Editing a minibinder against an Actinomycetes polyketide cyclase/dehydrase

The target is a polyketide cyclase/dehydrase from Actinomycetes.

Target sequence: MSSRHVGVVIAAPPETVYAWVRDPRNLPRWAAGVGDRVEERDGRWIVPGGPLGEVEFRFVPENDWGVLDHEVVLPSGEVAHNPLRVAPHPDGSEIVFSVRRAPSATDADVERDVAAVVADLERLRDLLEVTPPPGPTT

Starting binder sequence: MSVKEALKELIRNVLKWLKENNEEAYREAKEAVREFFRKNKGGVDRDDLIKFERKLSDLVGDYGRPLLRQFLYGILKRYADSGATSFDV

Predicted complex (target, then binder):
Amino acid sequence: MSSRHVGVVIAAPPETVYAWVRDPRNLPRWAAGVGDRVEERDGRWIVPGGPLGEVEFRFVPENDWGVLDHEVVLPSGEVAHNPLRVAPHPDGSEIVFSVRRAPSATDADVERDVAAVVADLERLRDLLEVTPPPGPTT
Amino acid sequence: MSVKEALKELIRNVLKWLKENNEEAYREAKEAVREFFRKNKGGVDRDDLIKFERKLSDLVGDYGRPLLRQFLYGILKRYADSGATSFDV
């Protein structure tokens, strides 16, 4: 079963979107599944309050290709890999998340998961577009 | 960690989170867990595990549903690759 690829266009440069999303401290502001906080422990990023227990969040190494792929690691050692990519777009950037389809998932399950990711990406877009901090006027 | 231990730890964490965040869903999940283990005392049936995951996923909502589904898929795949149709709990 192939993944569902879900994206939004963000009116901001790709390097701006990449840097903002890659900062794990921003995850709770847009990614509903992360809960309300993220903690740094010895260079590792921990999500302590989620329904799967205390999980670690790992981005791939910093890169120039817009790759924001990341892993979620359970206390048991189980790993989930989530592809996430930012590319240039004529109107700014396009960010795309790949939603996995489990063999047991119905079409309704998949559409519900897709809708949740769309909502996350729309929150991300709104945060990056709606209230930019005051920039230097000079 | 074994499949059995991974499944039990996952369930424990979900129940803890629900108790802290949604008491009504917690009660529902607790009953679902009791029934799942009662029905599967002699070994976990694959279809029962799938139905159980869907029940828990509905109760945790958007905060945990995609990850819970993805991790259960990983557990079921390890099960299928071993050739087993059930496992001890």

All structures and binding outcomes here are computed predictions, and none has been measured in an experiment.

The first variant makes the edit W17V in the starting design, our initial running best. The binder's W17, in helix 1, lies against target G50 and P51 and hydrogen-bonds to the backbone of target G49. W17V likely leaves predicted complex formation unaffected. Valine keeps the packing without the hydrogen bond, suggesting that the bond is dispensable.

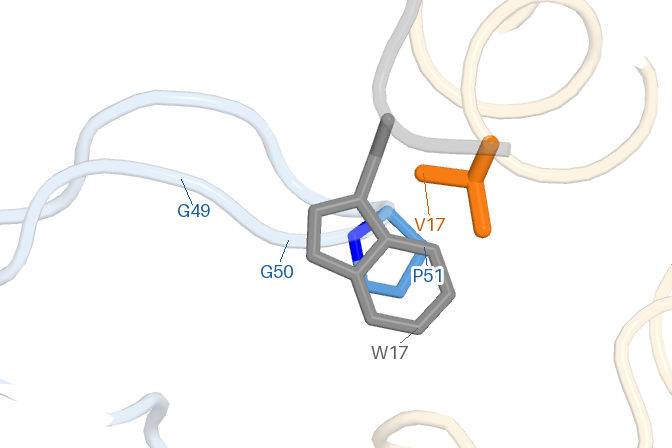
W17V beside target G49, G50 and P51, with the old side chain gray, the new one orange and target residues blue. These views use one predicted model apiece and draw its polar contacts as dashes; the text goes by what most predictions agree on, which may be fewer bonds.

Next comes N13M+D58W+Y63L+Q70I. Binder N13 hydrogen-bonds to the backbone of target L52, D58 grazes target R112, and Y63 and Q70 touch target A32 and A80, respectively. Introduce these edits and what you get is a decline in predicted binding. The binder cannot be placed reliably, so no contacts explain the loss.

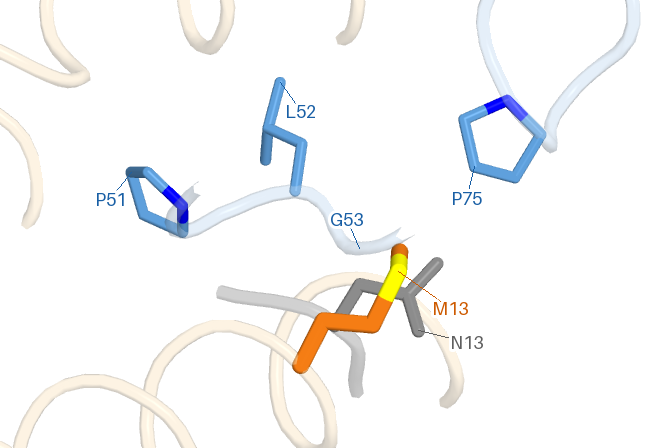
N13M with target P51, L52, G53 and P75.

W17T returns to the tryptophan on the target's G49 to P51 loop. In this variant, modelled recognition of the target equals that of the running best. Threonine still meets target P51, so a large ring seems unnecessary.

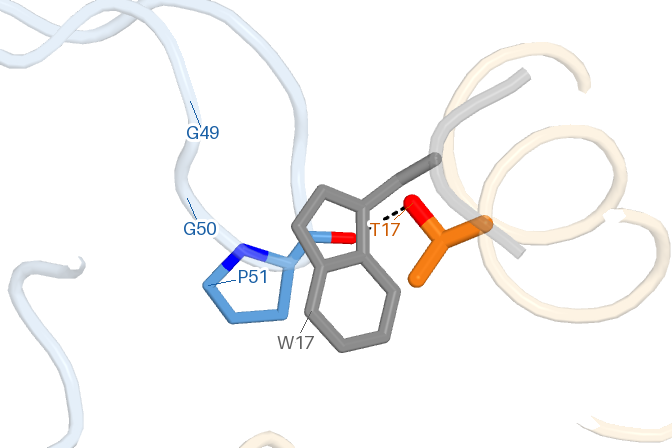
W17T with target G49, G50 and P51.

In E9I+R54Q+G64R+F71Y, binder E9 and G64 start with only glancing contacts. R54 forms a salt bridge with target D109, and F71, in helix 4, sits among target L52, V72, L74, E78, V79 and A80. The predicted outcome for engagement of the target is no change. Y71 adds hydrogen bonds to the target backbone at V72 and A80, and R64 to that of target G33, perhaps offsetting the lost salt bridge.

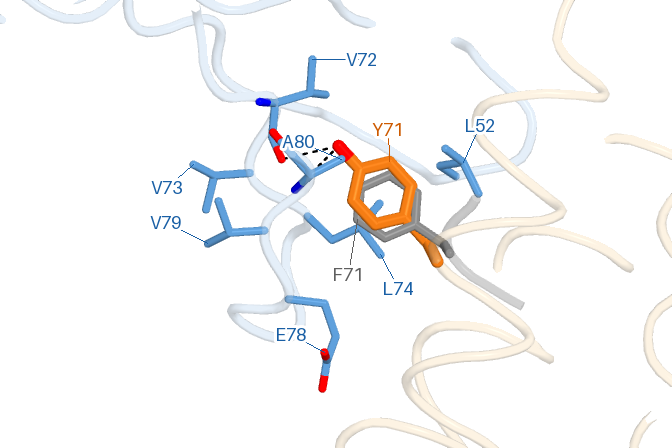
F71Y with target L52, V72, L74, E78 and A80.

D58E lengthens a helix 3 side chain that just reaches target R112. Carrying it, the binder is expected to bind no differently from the running best. Glutamate finds no lasting partner, and there was probably little to lose.

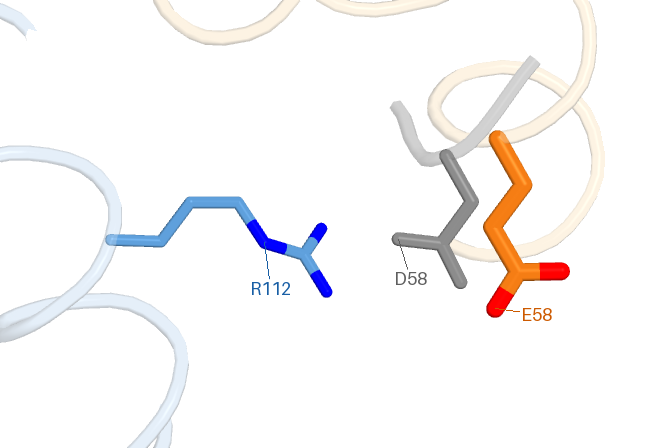
D58E with target R112.

E9T+R54N+L68V+R69L alters the peripheral E9, L68 on target L52, and two arginines: R54 pairs with target D109, and R69 with target D109 and D113. Set against the running best, its computed binding is indistinguishable. V68 touches target P51 and L52. The old salt bridges disappear, but binder R65 now pairs with target D109 and may compensate.

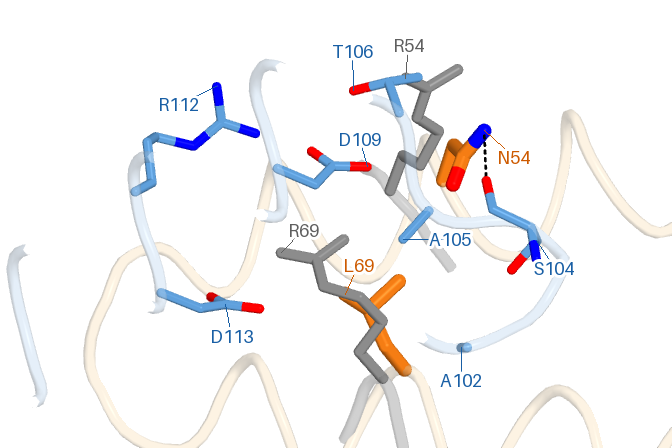
R69L and R54N with target A102, S104, D109 and D113.

W17S puts a small polar residue where tryptophan covers target G50 and P51. It likely leaves modelled complex formation as it is. Serine hydrogen-bonds to the backbone of both, while binder N13 loses its contacts. Position 17 again appears permissive.

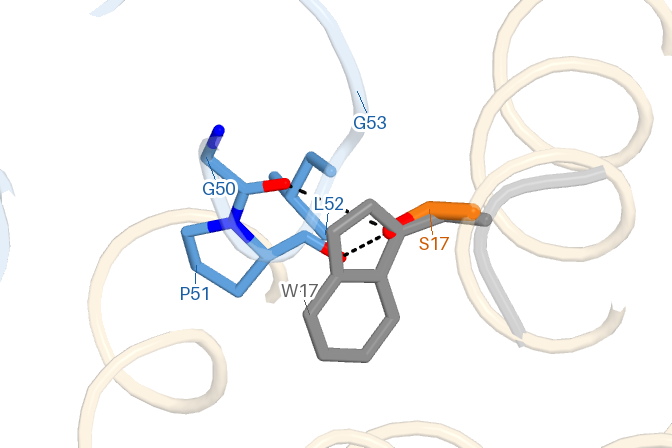
W17S with target G50, P51, L52 and G53, the old binder overlaid on the new pose.

M1Q+Y63Q+R69H+F71N changes residues that touch, in order, target S76, A32, the D109 and D113 pair, and the hydrophobic patch around L74. These edits bring no shift in predicted binding. H69 retains only target A102, and N71 only target L74. The contacts do not explain why so much can be shed.

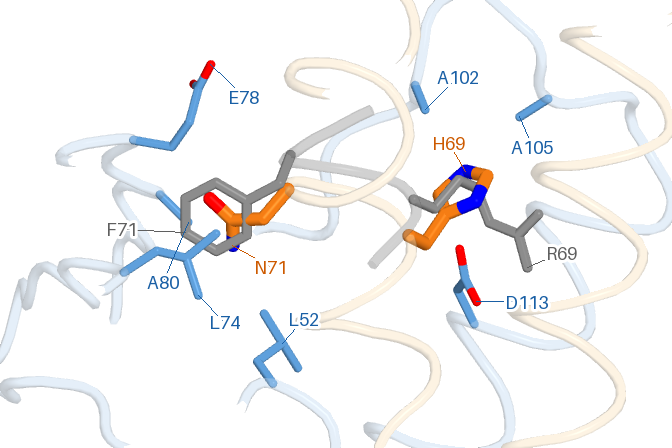
F71N and R69H with target L52, L74, A80, A102 and D113.

E9D+V60M+R65I+R69A involves the peripheral E9, V60 on target P51, R65 beside target R112, and the salt-bridging R69. Predicted recognition matches that of the running best. M60 stays on target P51, while I65 and A69 largely disengage. Removing positive charge near target R112 may balance the lost salt bridges.

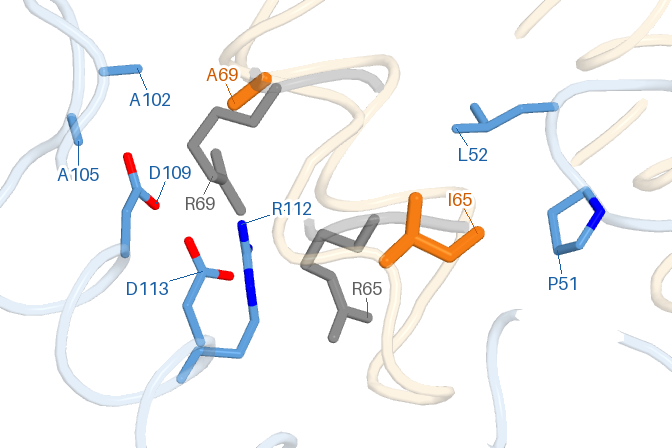
R69A and R65I with target A102, D109, R112 and D113.

L10F+R65E+R69K+F71Y edits L10, which rests on target L52, along with both arginines near target R112 and the ring on the target's L74 patch. The computed outcome for engagement is a loss. No dependable arrangement of the complex emerges. F71Y was tolerated in another combination, which casts suspicion on the other edits without isolating one.

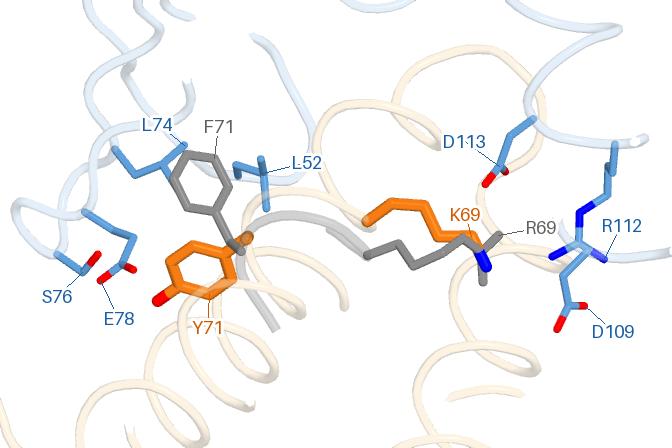
F71Y and R69K with target L52, L74, D109, R112 and D113.

W17A+R65E+Q70N+F71K replaces side chains lying on target P51, R112, A80 and the L74 patch, respectively. Carrying these, the binder is predicted to be weaker than the running best. Its position on the target is uncertain. Burying lysine in a hydrophobic patch could be costly, though R65E, shared with the previous variant, is also suspect.

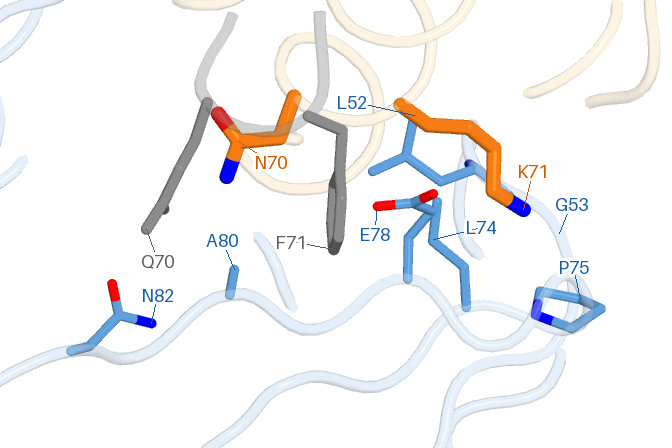
F71K and Q70N with target L52, L74, E78, A80 and N82, the variant overlaid on the earlier design's pose.

I50S changes a helix 3 isoleucine that touches target S104. By prediction, it strongly favors complex formation, and this variant becomes the running best. Serine stays against target S104, which also gains a hydrogen bond from binder E53 and packing from binder R54. A small polar side chain may let the helix settle against this polar loop. The E53 bond also appears in neutral variants, so it is unlikely to be the whole explanation.

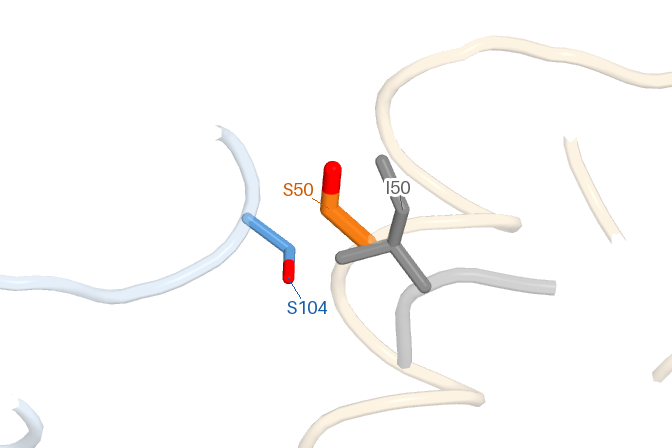
I50S with target S104.

With S50 carried forward, the next variant is V14F+E53H+D62P+L68I. Binder V14 shares a backbone hydrogen bond with target P51, while E53, D62 and L68 meet target S104, A116 and L52, respectively. Introduce these edits and predicted binding falls steeply. H53 and I68 keep their partners, but F14 only brushes target P51, P62 disengages, and binder V60 loses target P51. Bulk at 14 or proline's rigid backbone could be disturbing the fit.

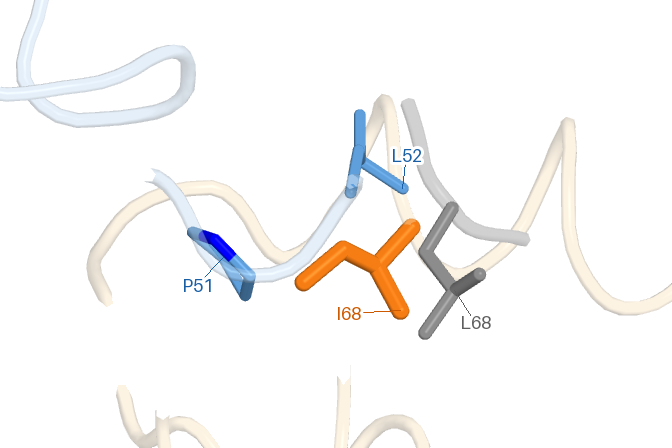
L68I with target P51 and L52.

In E53K+R54A+D58R+P66R, the original E53 bonds to target S104, R54 and D58 form salt bridges with target D109 and R112, and P66 touches target D113. Modelled recognition is far poorer than in the running best. K53 keeps its bond and R66 reaches target N82 and F97, but binder positions 50, 54 and 58 lose their contacts. Loosening helix 3 plausibly outweighs any gain.

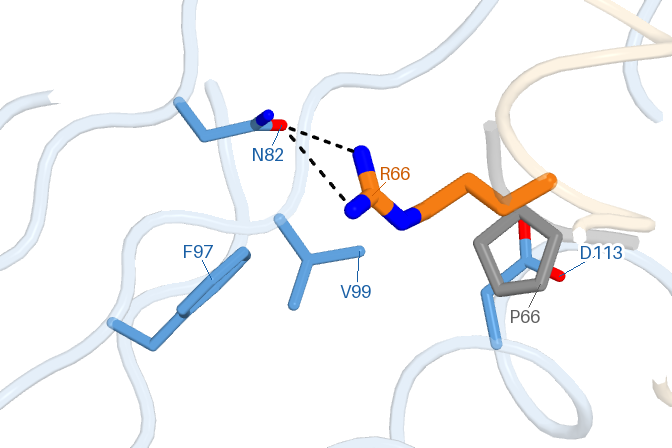
P66R with target N82, F97, V99 and D113.

V60F enlarges the helix 3 valine on target P51. Set against the running best, its predicted binding is inferior. F60 still touches that proline, but binder V14 loses its backbone bond to it, and binder L10 leaves target L52. Since flexible methionine was tolerated in an earlier combination, the rigid ring may be pushing helix 1 away.

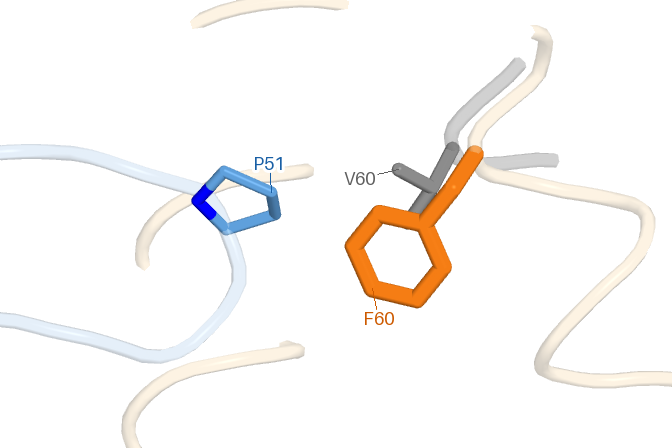
V60F with target P51.

W17F+P66Y+I75L+K77D changes W17 on the target's G49 to P51 loop, P66 on target D113, I75 on target E78, and K77, which has no stable partner. The combination likely favors complex formation in the prediction, and it becomes the running best. F17 and L75 preserve their packing, and D77 stays free. Y66 spreads across target F97, V99, R100 and D113 and hydrogen-bonds to the R100 backbone. That makes it a plausible contributor, although no variant tests it alone.

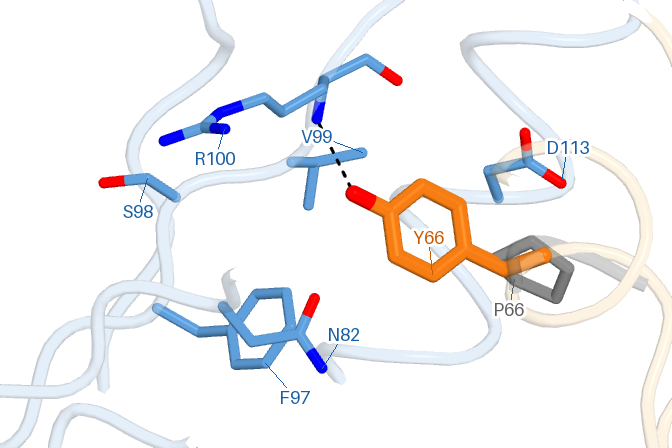
P66Y with target F97, V99, R100 and D113.

L10D+Y66S+F71L+R78D replaces that tyrosine, L10 on target L52 and L74, F71 on the same patch, and R78, which pairs with target E78. Introduce these and what you get is a large decline in predicted binding. S66 and D78 lose contact, L71 retains only target L74 and A80, and D10 bonds to target S76 but sits near the like-charged target E78. Lost packing and charge repulsion probably combine.

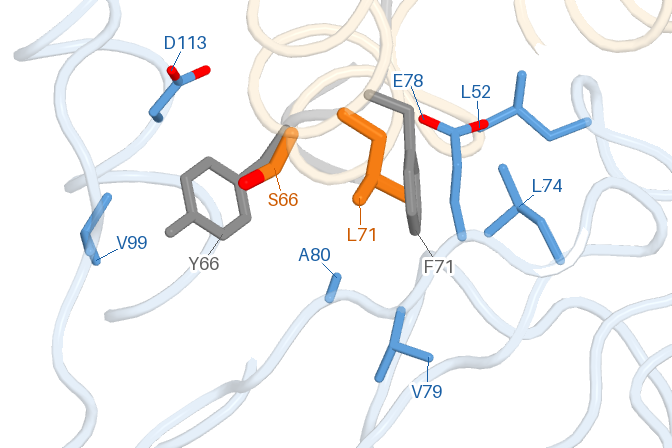
F71L and Y66S with target L52, L74, A80, V99 and D113.

The best design overall is W17F+I50S+P66Y+I75L+K77D, which has a confidently modelled interface and is predicted to bind far better than the start.

Final sequence: MSVKEALKELIRNVLKFLKENNEEAYREAKEAVREFFRKNKGGVDRDDLSKFERKLSDLVGDYGRYLLRQFLYGLLDRYADSGATSFDV

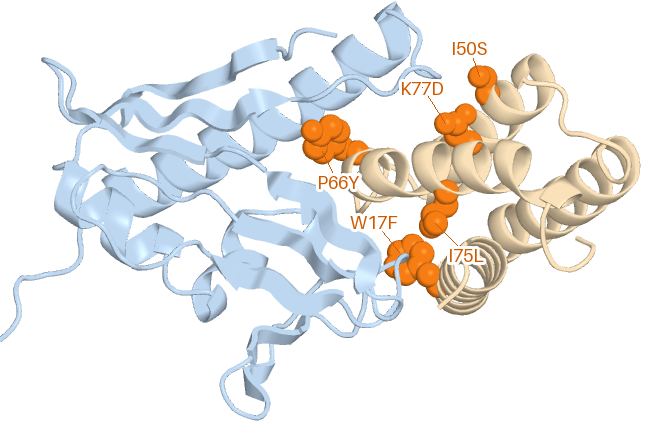
The final complex, with the target pale blue, the binder pale orange and side chains that differ from the start as orange spheres.

The predictions favor a small polar residue at binder position 50 against target S104, the only gain traced to a single edit, with E53, R54 and D58 supporting helix 3. On helix 4, the favored design places Y66 against target F97 to R100, hydrophobic L67, L68 and F71 on the surface around target L52, V72 and L74, and R78 opposite target E78. Around target P51 and L52, it keeps modest aliphatic side chains at binder positions 10, 14 and 60. Binder positions 17 and 69 appear to accept varied chemistry.

The predictions argue against phenylalanine at binder position 60. Less certainly, because the edits came in groups, they also discourage bulky rings at 10 or 14, charges at 10 or 71, glutamate at 65, and disrupting the helix 3 salt bridges together.